# Nanobody binding to a lipocalin-like domain

The target is a lipocalin-like domain-containing protein from Bacteroidota.

Target sequence: MEVYQNLLEGIQGKWNCTKAINQYSDQSLNIEFSLLISENLISRSGQGDQYWPSISNFELVGSIKDGYFYREDGCFLQVKSLTENQMVIELSHKSSEGQLIINNFTFTRDRE

Starting nanobody, numbered sequentially along the chain: EVQLVESGGGLVQAGGSLRLSCVASGINIGNSIMAWYRQPPGNERDWVATIKDVIIPYADSVKGRFTVSRDNAKNTLYLQMNSLEPEDTATYYCWDKNNKIWGQGTLVTVSS

Computed backbone of the complex, before any changes:
């Protein structure tokens, strides 16, 4: 069984963000949003334009077993954990001031 | 013409350290997405780390032990490898994502 197929299949679908925190400060971002992941596209509904574009492409970085993806706007994503109903993504991006920003987003699958 | 030349490989005891270098020509390494990969004997190339600007994702197997850095004035990418294990034995390559160019590799052998 290929690890790539399982991870890519597992992240597909609609996800509601239940927790969003800055990794460095542990402070909540206080945003409500959902993602729809379809093939190589991620689209956002709701708040959080600063972190998640309305729609973006992503591609695998290195090996699927590490769960890293490059989002076309210059951010890196790591799928830190994935179960049938929960997913945690670490988002790494550069602030407008040139600083590394790392946020962790916890999602619950939307059963629609 | 883009060229990448790795160096710094060698034989080291488990628990030891090595610093690899990748000297680039034909590109500005500071504006590039660069990566380190490794190929253990008889196996496929495995991703080690990627650097884009201030964002440096690492494979889980090397997090906390390996550090990527660069010197833009020397157009050189570095891989500092600490707490080496026999499983780190591999030929290490640097890679330029934009031009899809590999270096020739440098062999690292970690003895138990």
């Amino acid at each position: 069984m290929e690890v790539y197929q399982n991870l890519l299949e597992g992240i597909q679908g609609k996800w509601n963000c239940t927790k969003a925190i800055n990794q460095y400060s542990d402070q909540s971002l206080n945003i409500e949003f959902s993602l729809l992941i379809s093939e190589n596209l991620i689209s956002r509904s709701g708040q959080g334009d600063q972190y998640w574009p309305s729609i973006s492409n992503f591609e695998l970085v290195g090996s699927i077993k590490d769960g890293y993806f490059y989002r076309e706007d210059g951010c890196f994503l790591q799928v830190k954990s994935l179960t049938e109903n929960q997913m945690v993504i670490e988002l790494s991006h550069k602030s407008s001031e040139g600083q590394l920003i790392i946020n962790n987003f916890t999602f619950t699958r939307d059963r629609e | 013409e883009v060229q990448l030349v790795e160096s710094g490989g060698g034989l080291v005891q488990a628990g030891g350290s090595l610093r690899l270098s990748c000297v680039a020509s034909g590109i500005n390494i500071g504006n590039s997405i660069m990566a380190w990969y490794r190929q253990p004997p008889g196996n496929e190339r495995d991703w080690v780390a990627t650097i884009k600007d201030v964002i440096i994702p690492y494979a889980d197997s090397v997090k906390g032990r390996f550090t990527v850095s660069r010197d833009n004035a020397k157009n050189t990418l570095y891989l500092q490898m600490n707490s080496l294990e026999p499983e780190d034995t591999a030929t290490y390559y640097c890679w330029d994502k934009n031009n899809k160019i590999w270096g020739q590799g440098t062999l690292v052998t970690v003895s138990s």

Every structure and statement about binding here comes from computation, not from experiment.

## The CDR2 loop and its surroundings

D53P in the binder likely gives a far poorer binder than the starting design. D53, in CDR2, lies against target K94 and forms a salt bridge with it, whereas the mutant has no reliably modelled binding position. Proline removes the negative charge and restricts the backbone, and either effect could unsettle the loop.

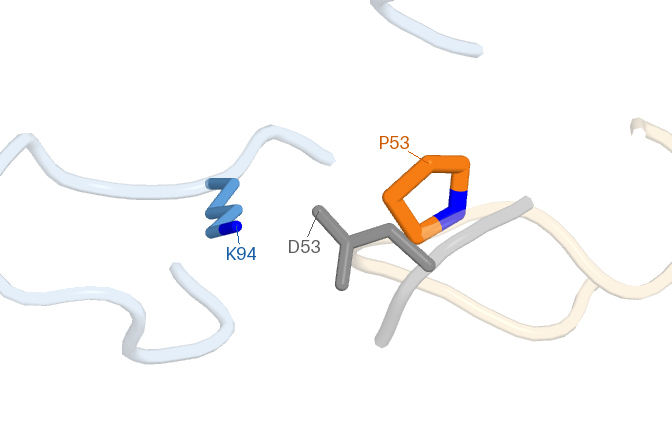
D53P near target K94, with the mutant laid onto the earlier design's pose and the old side chain in gray, the new one in orange and target residues in blue. In every panel, a dashed line is a polar contact in that particular model; only those that persist from model to model count as bonds in the text.

Predicted binding with V54W/I55H worsens sharply. In the starting CDR2, V54 rests on target K94 and L100, and I55 on target F76, S92 and H93. The mutant cannot be placed on the target with confidence. A bulky tryptophan and a polar histidine may fit poorly where compact aliphatic groups sat, although their effects cannot be separated.

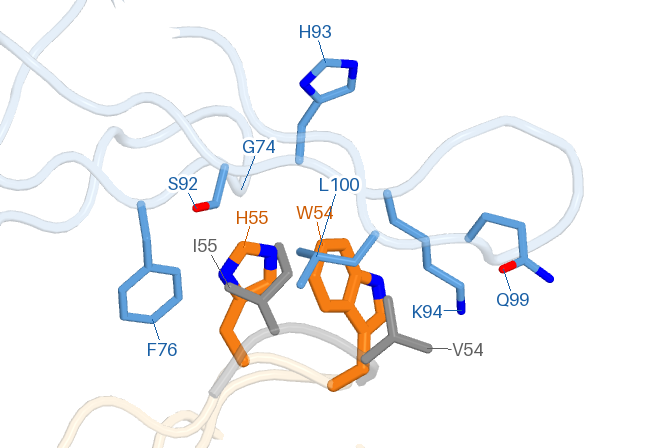
V54W/I55H, shown with target F76, S92, H93, K94 and L100.

The sequence containing T50I/K97Y is predicted to bind the target much more loosely. Before the changes, T50 in CDR2 touches target F76, and K97 in CDR3 pairs with the carboxylate of target E59. Afterwards, no dependable complex emerges. Tyrosine cannot replace the positive charge, and isoleucine adds bulk while removing a hydroxyl, so either change may be responsible.

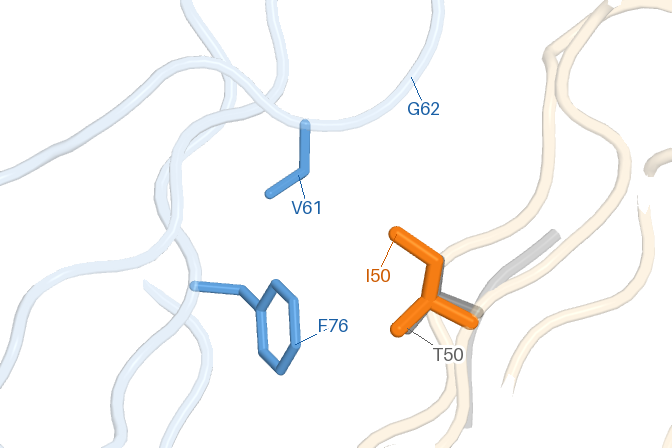
T50I, shown with target V61, G62 and F76.

With A59F, predicted binding goes down steeply. A59, in CDR2, only grazes target D66, and the mutant's position on the target is uncertain. Little direct contact is given up, which suggests that the trouble is the ring itself. It may lack room, and it offers little to a nearby aspartate.

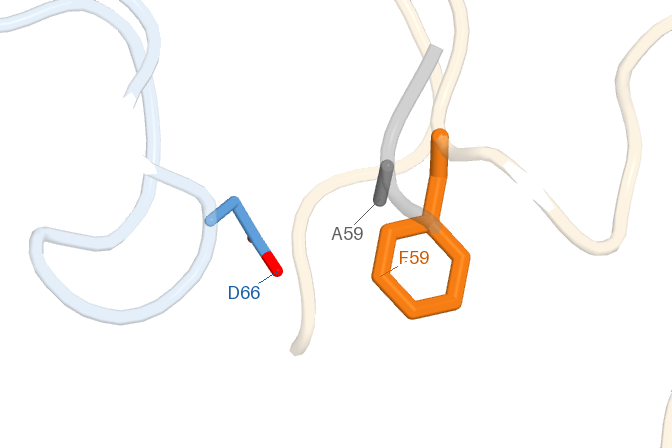
A59F, shown with target D66.

Once K52R is introduced, the binder is expected to hold the target far more loosely. K52, in CDR2, lies across target Y70 and F76, and the arginine mutant yields no trustworthy binding arrangement. The charge is unchanged, so shape may matter here: the slender lysine could suit these rings better than the broad guanidinium group does.

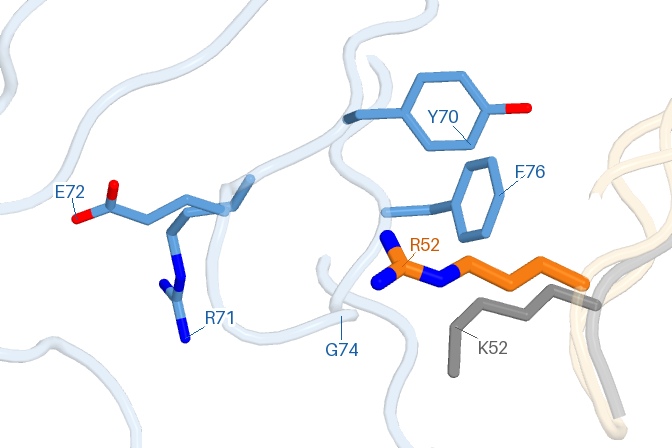
K52R, shown with target Y70, G74 and F76.

I33P/A59F likely makes a much poorer binder than the starting design. I33, in CDR1, normally contacts target Y70, while A59 is at the margin near target D66. The modelled complex is again unreliable. Since A59F has a similar effect alone, this mutant says little about proline at position 33.

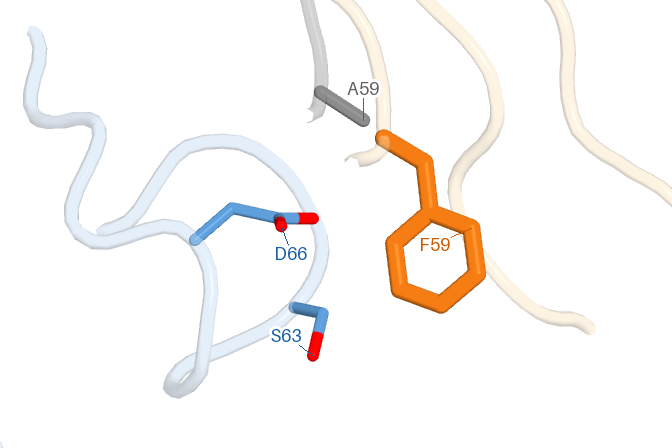
A59F, shown with target S63 and D66.

Predicted binding with V54K worsens greatly, and the mutant has no well-defined place on the target. The original valine covers nonpolar surface on target L100 and lies against target K94. A lysine would bring a positive charge next to K94 and a polar end next to L100, a plausible double mismatch. The starting sequence remains the best design so far.

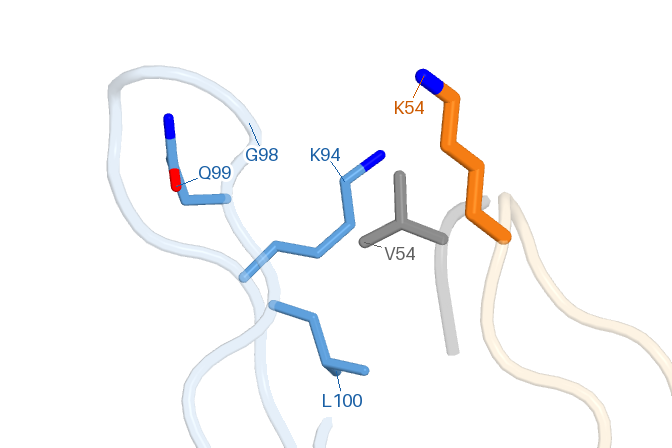
V54K, shown with target K94, G98, Q99 and L100.

## The CDR3 salt bridge and the aromatic patch

The sequence containing Y58T/K97R is predicted to bind the target more tightly than the starting design. In CDR2, T58 only brushes target Y68, as Y58 did. In CDR3, R97 keeps the salt bridge that K97 made with target E59. Arginine can engage a carboxylate over a broader front than lysine, which may help, but the contacts are essentially the same and neither change can be credited alone. Both are carried forward in what is now the best design so far.

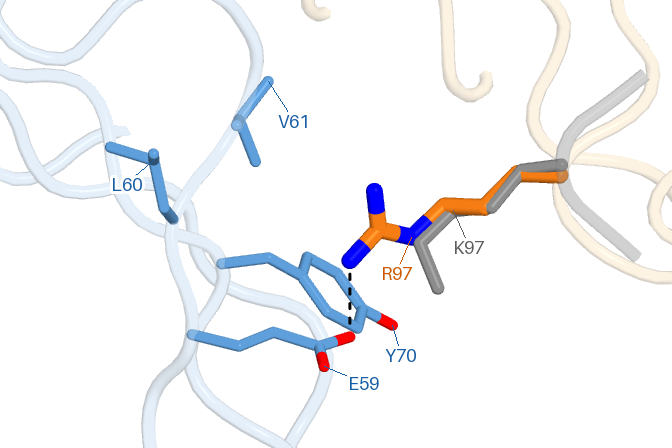
K97R, shown with target E59, L60, V61 and Y70.

With K52R/V54I added to that design, predicted binding goes down by a wide margin. R52 retains the lysine's contacts with target Y70 and F76 and adds hydrogen bonds to Y70 and the backbone of target G74. I54 meets target K94 and L100 as valine did, while binder T50 loses touch with F76. These contacts do not explain so large a drop. The earlier result for K52R alone makes arginine the likelier cause, despite its extra hydrogen bonds, and the pair is not kept.

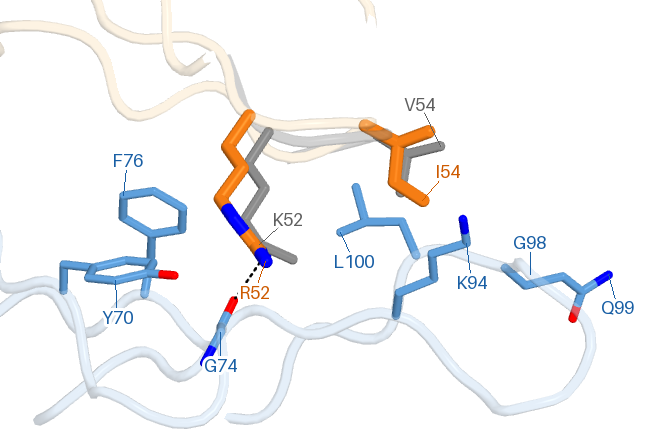
K52R/V54I, shown with target Y70, G74, F76, K94 and L100.

Once I33M is adopted, the binder is expected to grip the target more tightly than the best design so far. Isoleucine at this CDR1 position reaches only target Y70, whereas methionine reaches both Y70 and F76. Its longer, unbranched side chain can probably adapt to the aromatic surface more readily. Binder T50 gives up its own contact with F76 but touches target V61. I33M is carried forward with Y58T/K97R.

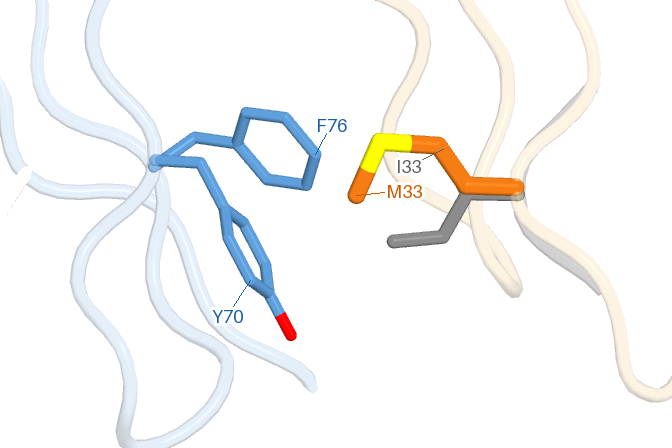
I33M, shown with target Y70 and F76.

T50F/P57F in the binder is likely far poorer than the best design so far. Both CDR2 positions keep their partners: F50 contacts target V61, and F57 contacts target Y68 and F76. Elsewhere, the hydrogen bond from framework residue K63 to target Y68 disappears. The added rings may crowd the interface enough to shift the binder, though the mutant does not show which matters more.

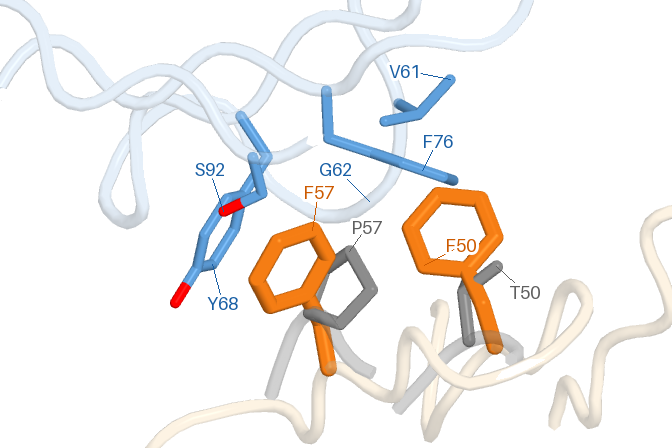
T50F/P57F, shown with target V61, G62, Y68 and F76.

Predicted binding with M33Y/I55T worsens. Y33 touches target Y70 and F76 just as methionine does, but T55 keeps only F76, losing the isoleucine's contacts with target S92 and H93. Binder T50 trades target V61 for F76, and binder R97 comes to rest against target Y70. The smaller, more polar threonine may leave its site underfilled, although tyrosine could also contribute. Neither change is retained.

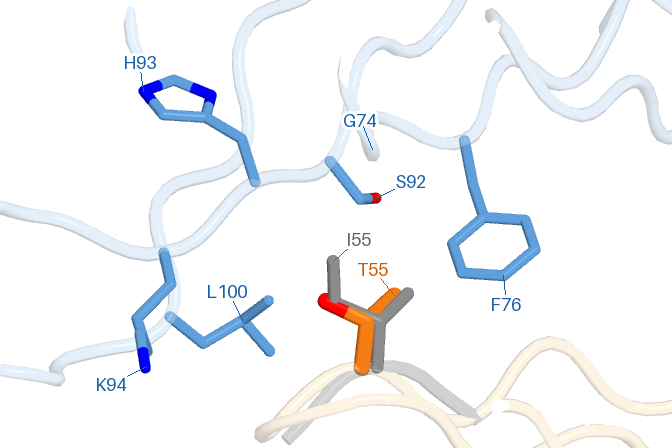
I55T, shown with target F76, S92, H93, K94 and L100.

## CDR2 across the target's strands and loop

The sequence containing V54I/P57V is predicted to bind more tightly than the best design so far. I54 keeps the valine's contacts with target K94 and L100 and extends to target Q99. V57 takes over from proline against target Y68 and F76. A slightly larger aliphatic group at 54 may cover more surface, while valine at 57 may relax the backbone and keep the contact nonpolar. Their shares of the gain are unknown, and both are carried forward with I33M/Y58T/K97R.

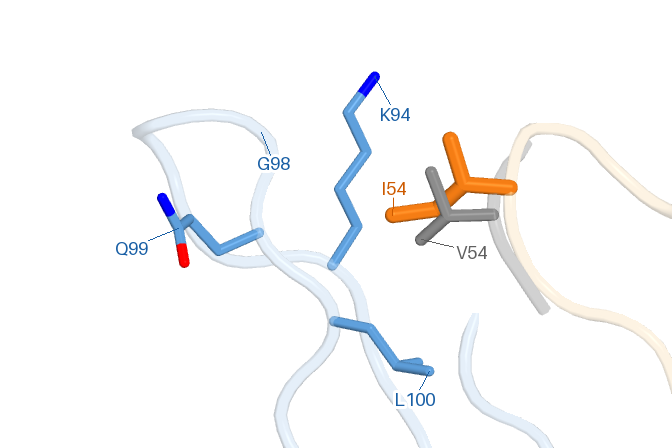
V54I, shown with target K94, G98, Q99 and L100.

With T50Y, predicted binding goes down sharply from this new level. Threonine touches V61 in a target loop, and tyrosine reaches both V61 and target F76. However, binder R97 loses a hydrogen bond that it makes to the backbone of target L60 in the best design so far. The ring seems to gain its contact at the expense of the surrounding fit. Limited room at position 50 would also be consistent with the mutants containing isoleucine or phenylalanine there.

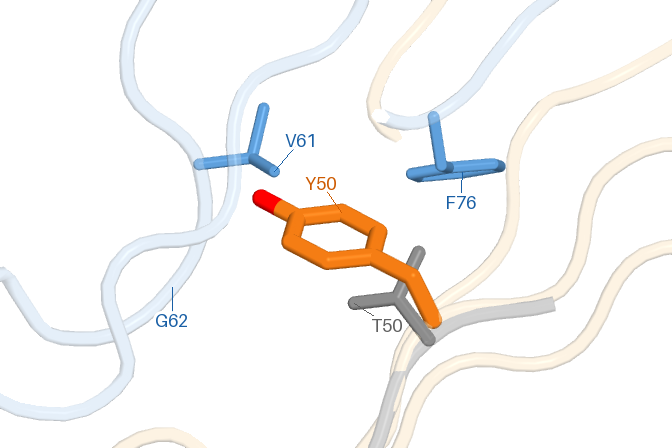
T50Y, shown with target V61, G62 and F76.

Once T50Y/I55V is introduced, the binder is expected to hold the target much more loosely than the best design so far. Y50 again spans target V61 and F76, while V55 keeps the isoleucine's contacts with target F76, S92, H93 and L100. The framework contacts rearrange: binder D46 hydrogen-bonds to target S63, and binder W47 touches S63 and hydrogen-bonds to target D66. Binder D60 loses its backbone hydrogen bond to D66. T50Y alone is enough for a large predicted loss, and neither valine nor the new contacts rescue it.

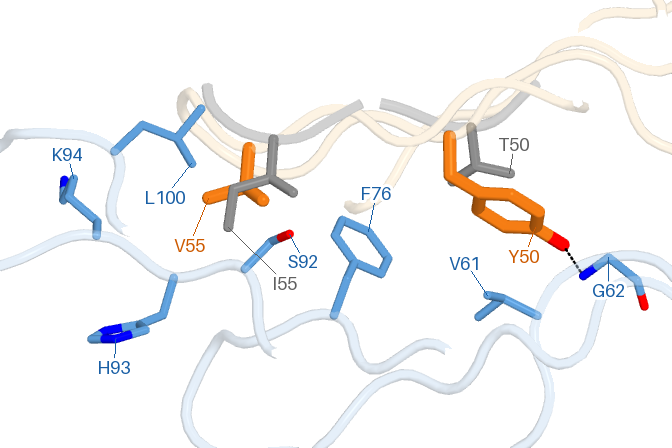
T50Y/I55V, shown with target V61, F76, S92, H93 and L100.

G30E/I55V likely gives a poorer binder than the best design so far. Position 30, in CDR1, has no consistent contact with the target as either glycine or glutamate. V55 touches only target F76, giving up S92, H93 and L100. The shorter side chain may account for the decline, but replacing a flexible glycine could also affect CDR1 indirectly.

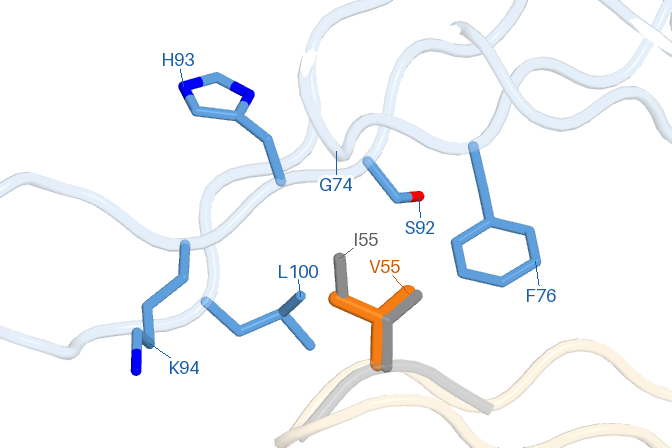
I55V, shown with target F76, S92, H93 and L100.

Predicted binding with I55V/N98D also worsens. Here V55 retains target F76, H93 and L100 but loses S92, and binder T50 picks up F76. Residue 98, in CDR3, makes no lasting contact before or after the change. A looser fit at 55 is again plausible, although the new negative charge beside binder R97 may play a part.

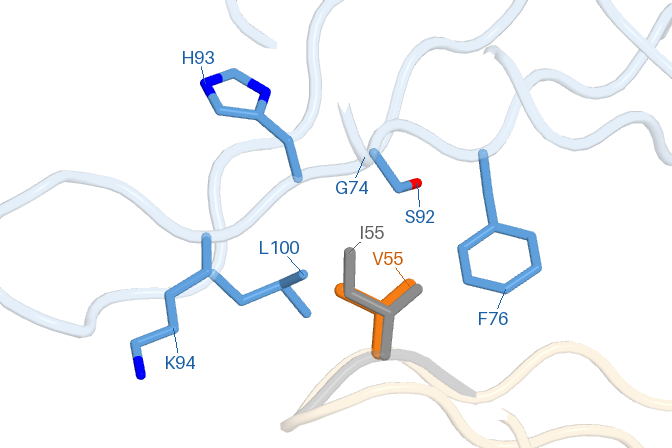
I55V, shown with target F76, S92, H93 and L100.

The sequence containing I55V/I56A is predicted to bind more loosely than the best design so far. V55 keeps all the isoleucine's partners, neither residue at CDR2 position 56 steadily touches the target, and binder T50 gains target F76. The contacts therefore do not explain the decline. Every mutant containing I55V fares worse, which suggests that isoleucine fills the site better, but valine is never tested alone.

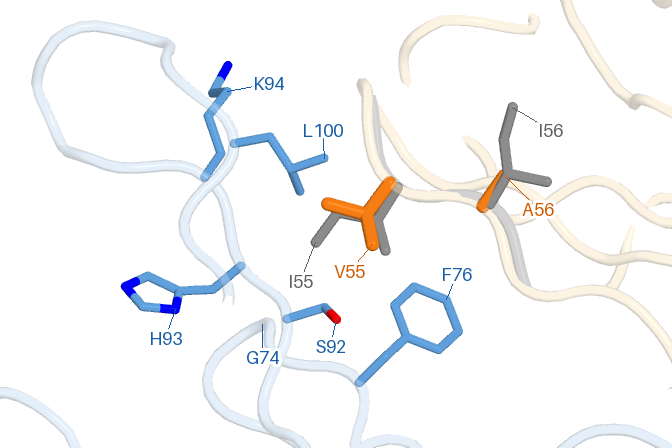
I55V/I56A, shown with target F76, S92, H93 and L100.

## The whole interface

The best design overall carries I33M/V54I/P57V/Y58T/K97R. It is predicted to bind far better than the starting nanobody, and its interface is modelled with confidence.

Final sequence: EVQLVESGGGLVQAGGSLRLSCVASGINIGNSMMAWYRQPPGNERDWVATIKDIIIVTADSVKGRFTVSRDNAKNTLYLQMNSLEPEDTATYYCWDRNNKIWGQGTLVTVSS

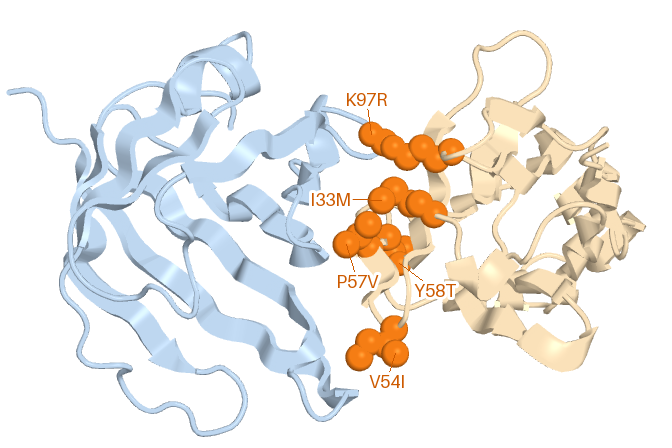
The final complex, with the target in pale blue, the binder in pale orange and the side chains that differ from the start as orange spheres.

## What this target wants from a binder

The predictions favor moderately sized side chains over the target's aromatic patch of Y68, Y70 and F76. Binder K52 lies across Y70 and F76, V57 covers Y68 and F76, and M33 rests on Y70. Methionine at 33 is the only favorable change tested alone, although its added contact with F76 does not persist in the final model. Next to this patch, the preferred residues at binder positions 54 and 55 are isoleucines, which together cover target F76, S92, H93, K94, Q99 and L100.

The favored designs also keep complementary charges, with binder D53 against target K94 and a basic residue at binder position 97 against target E59. In the final design, R97 also hydrogen-bonds to the backbone of target L60. The framework contributes through W47 on target G62, D66 and Y68, and through hydrogen bonds from the D60 backbone to D66 and from K63 to Y68. Binder D60 and K63 lie near like charges on target D66 and K80, respectively, but no mutant tests these framework positions.

The predictions favor small residues at binder positions 50 and 59, and they argue against aromatic rings there, arginine at 52, proline at 53 and lysine at 54. Less directly, they argue against shortening I55 or making it polar. Extra contacts alone are a poor guide, since both R52 and Y50 add them in mutants predicted to bind far more weakly.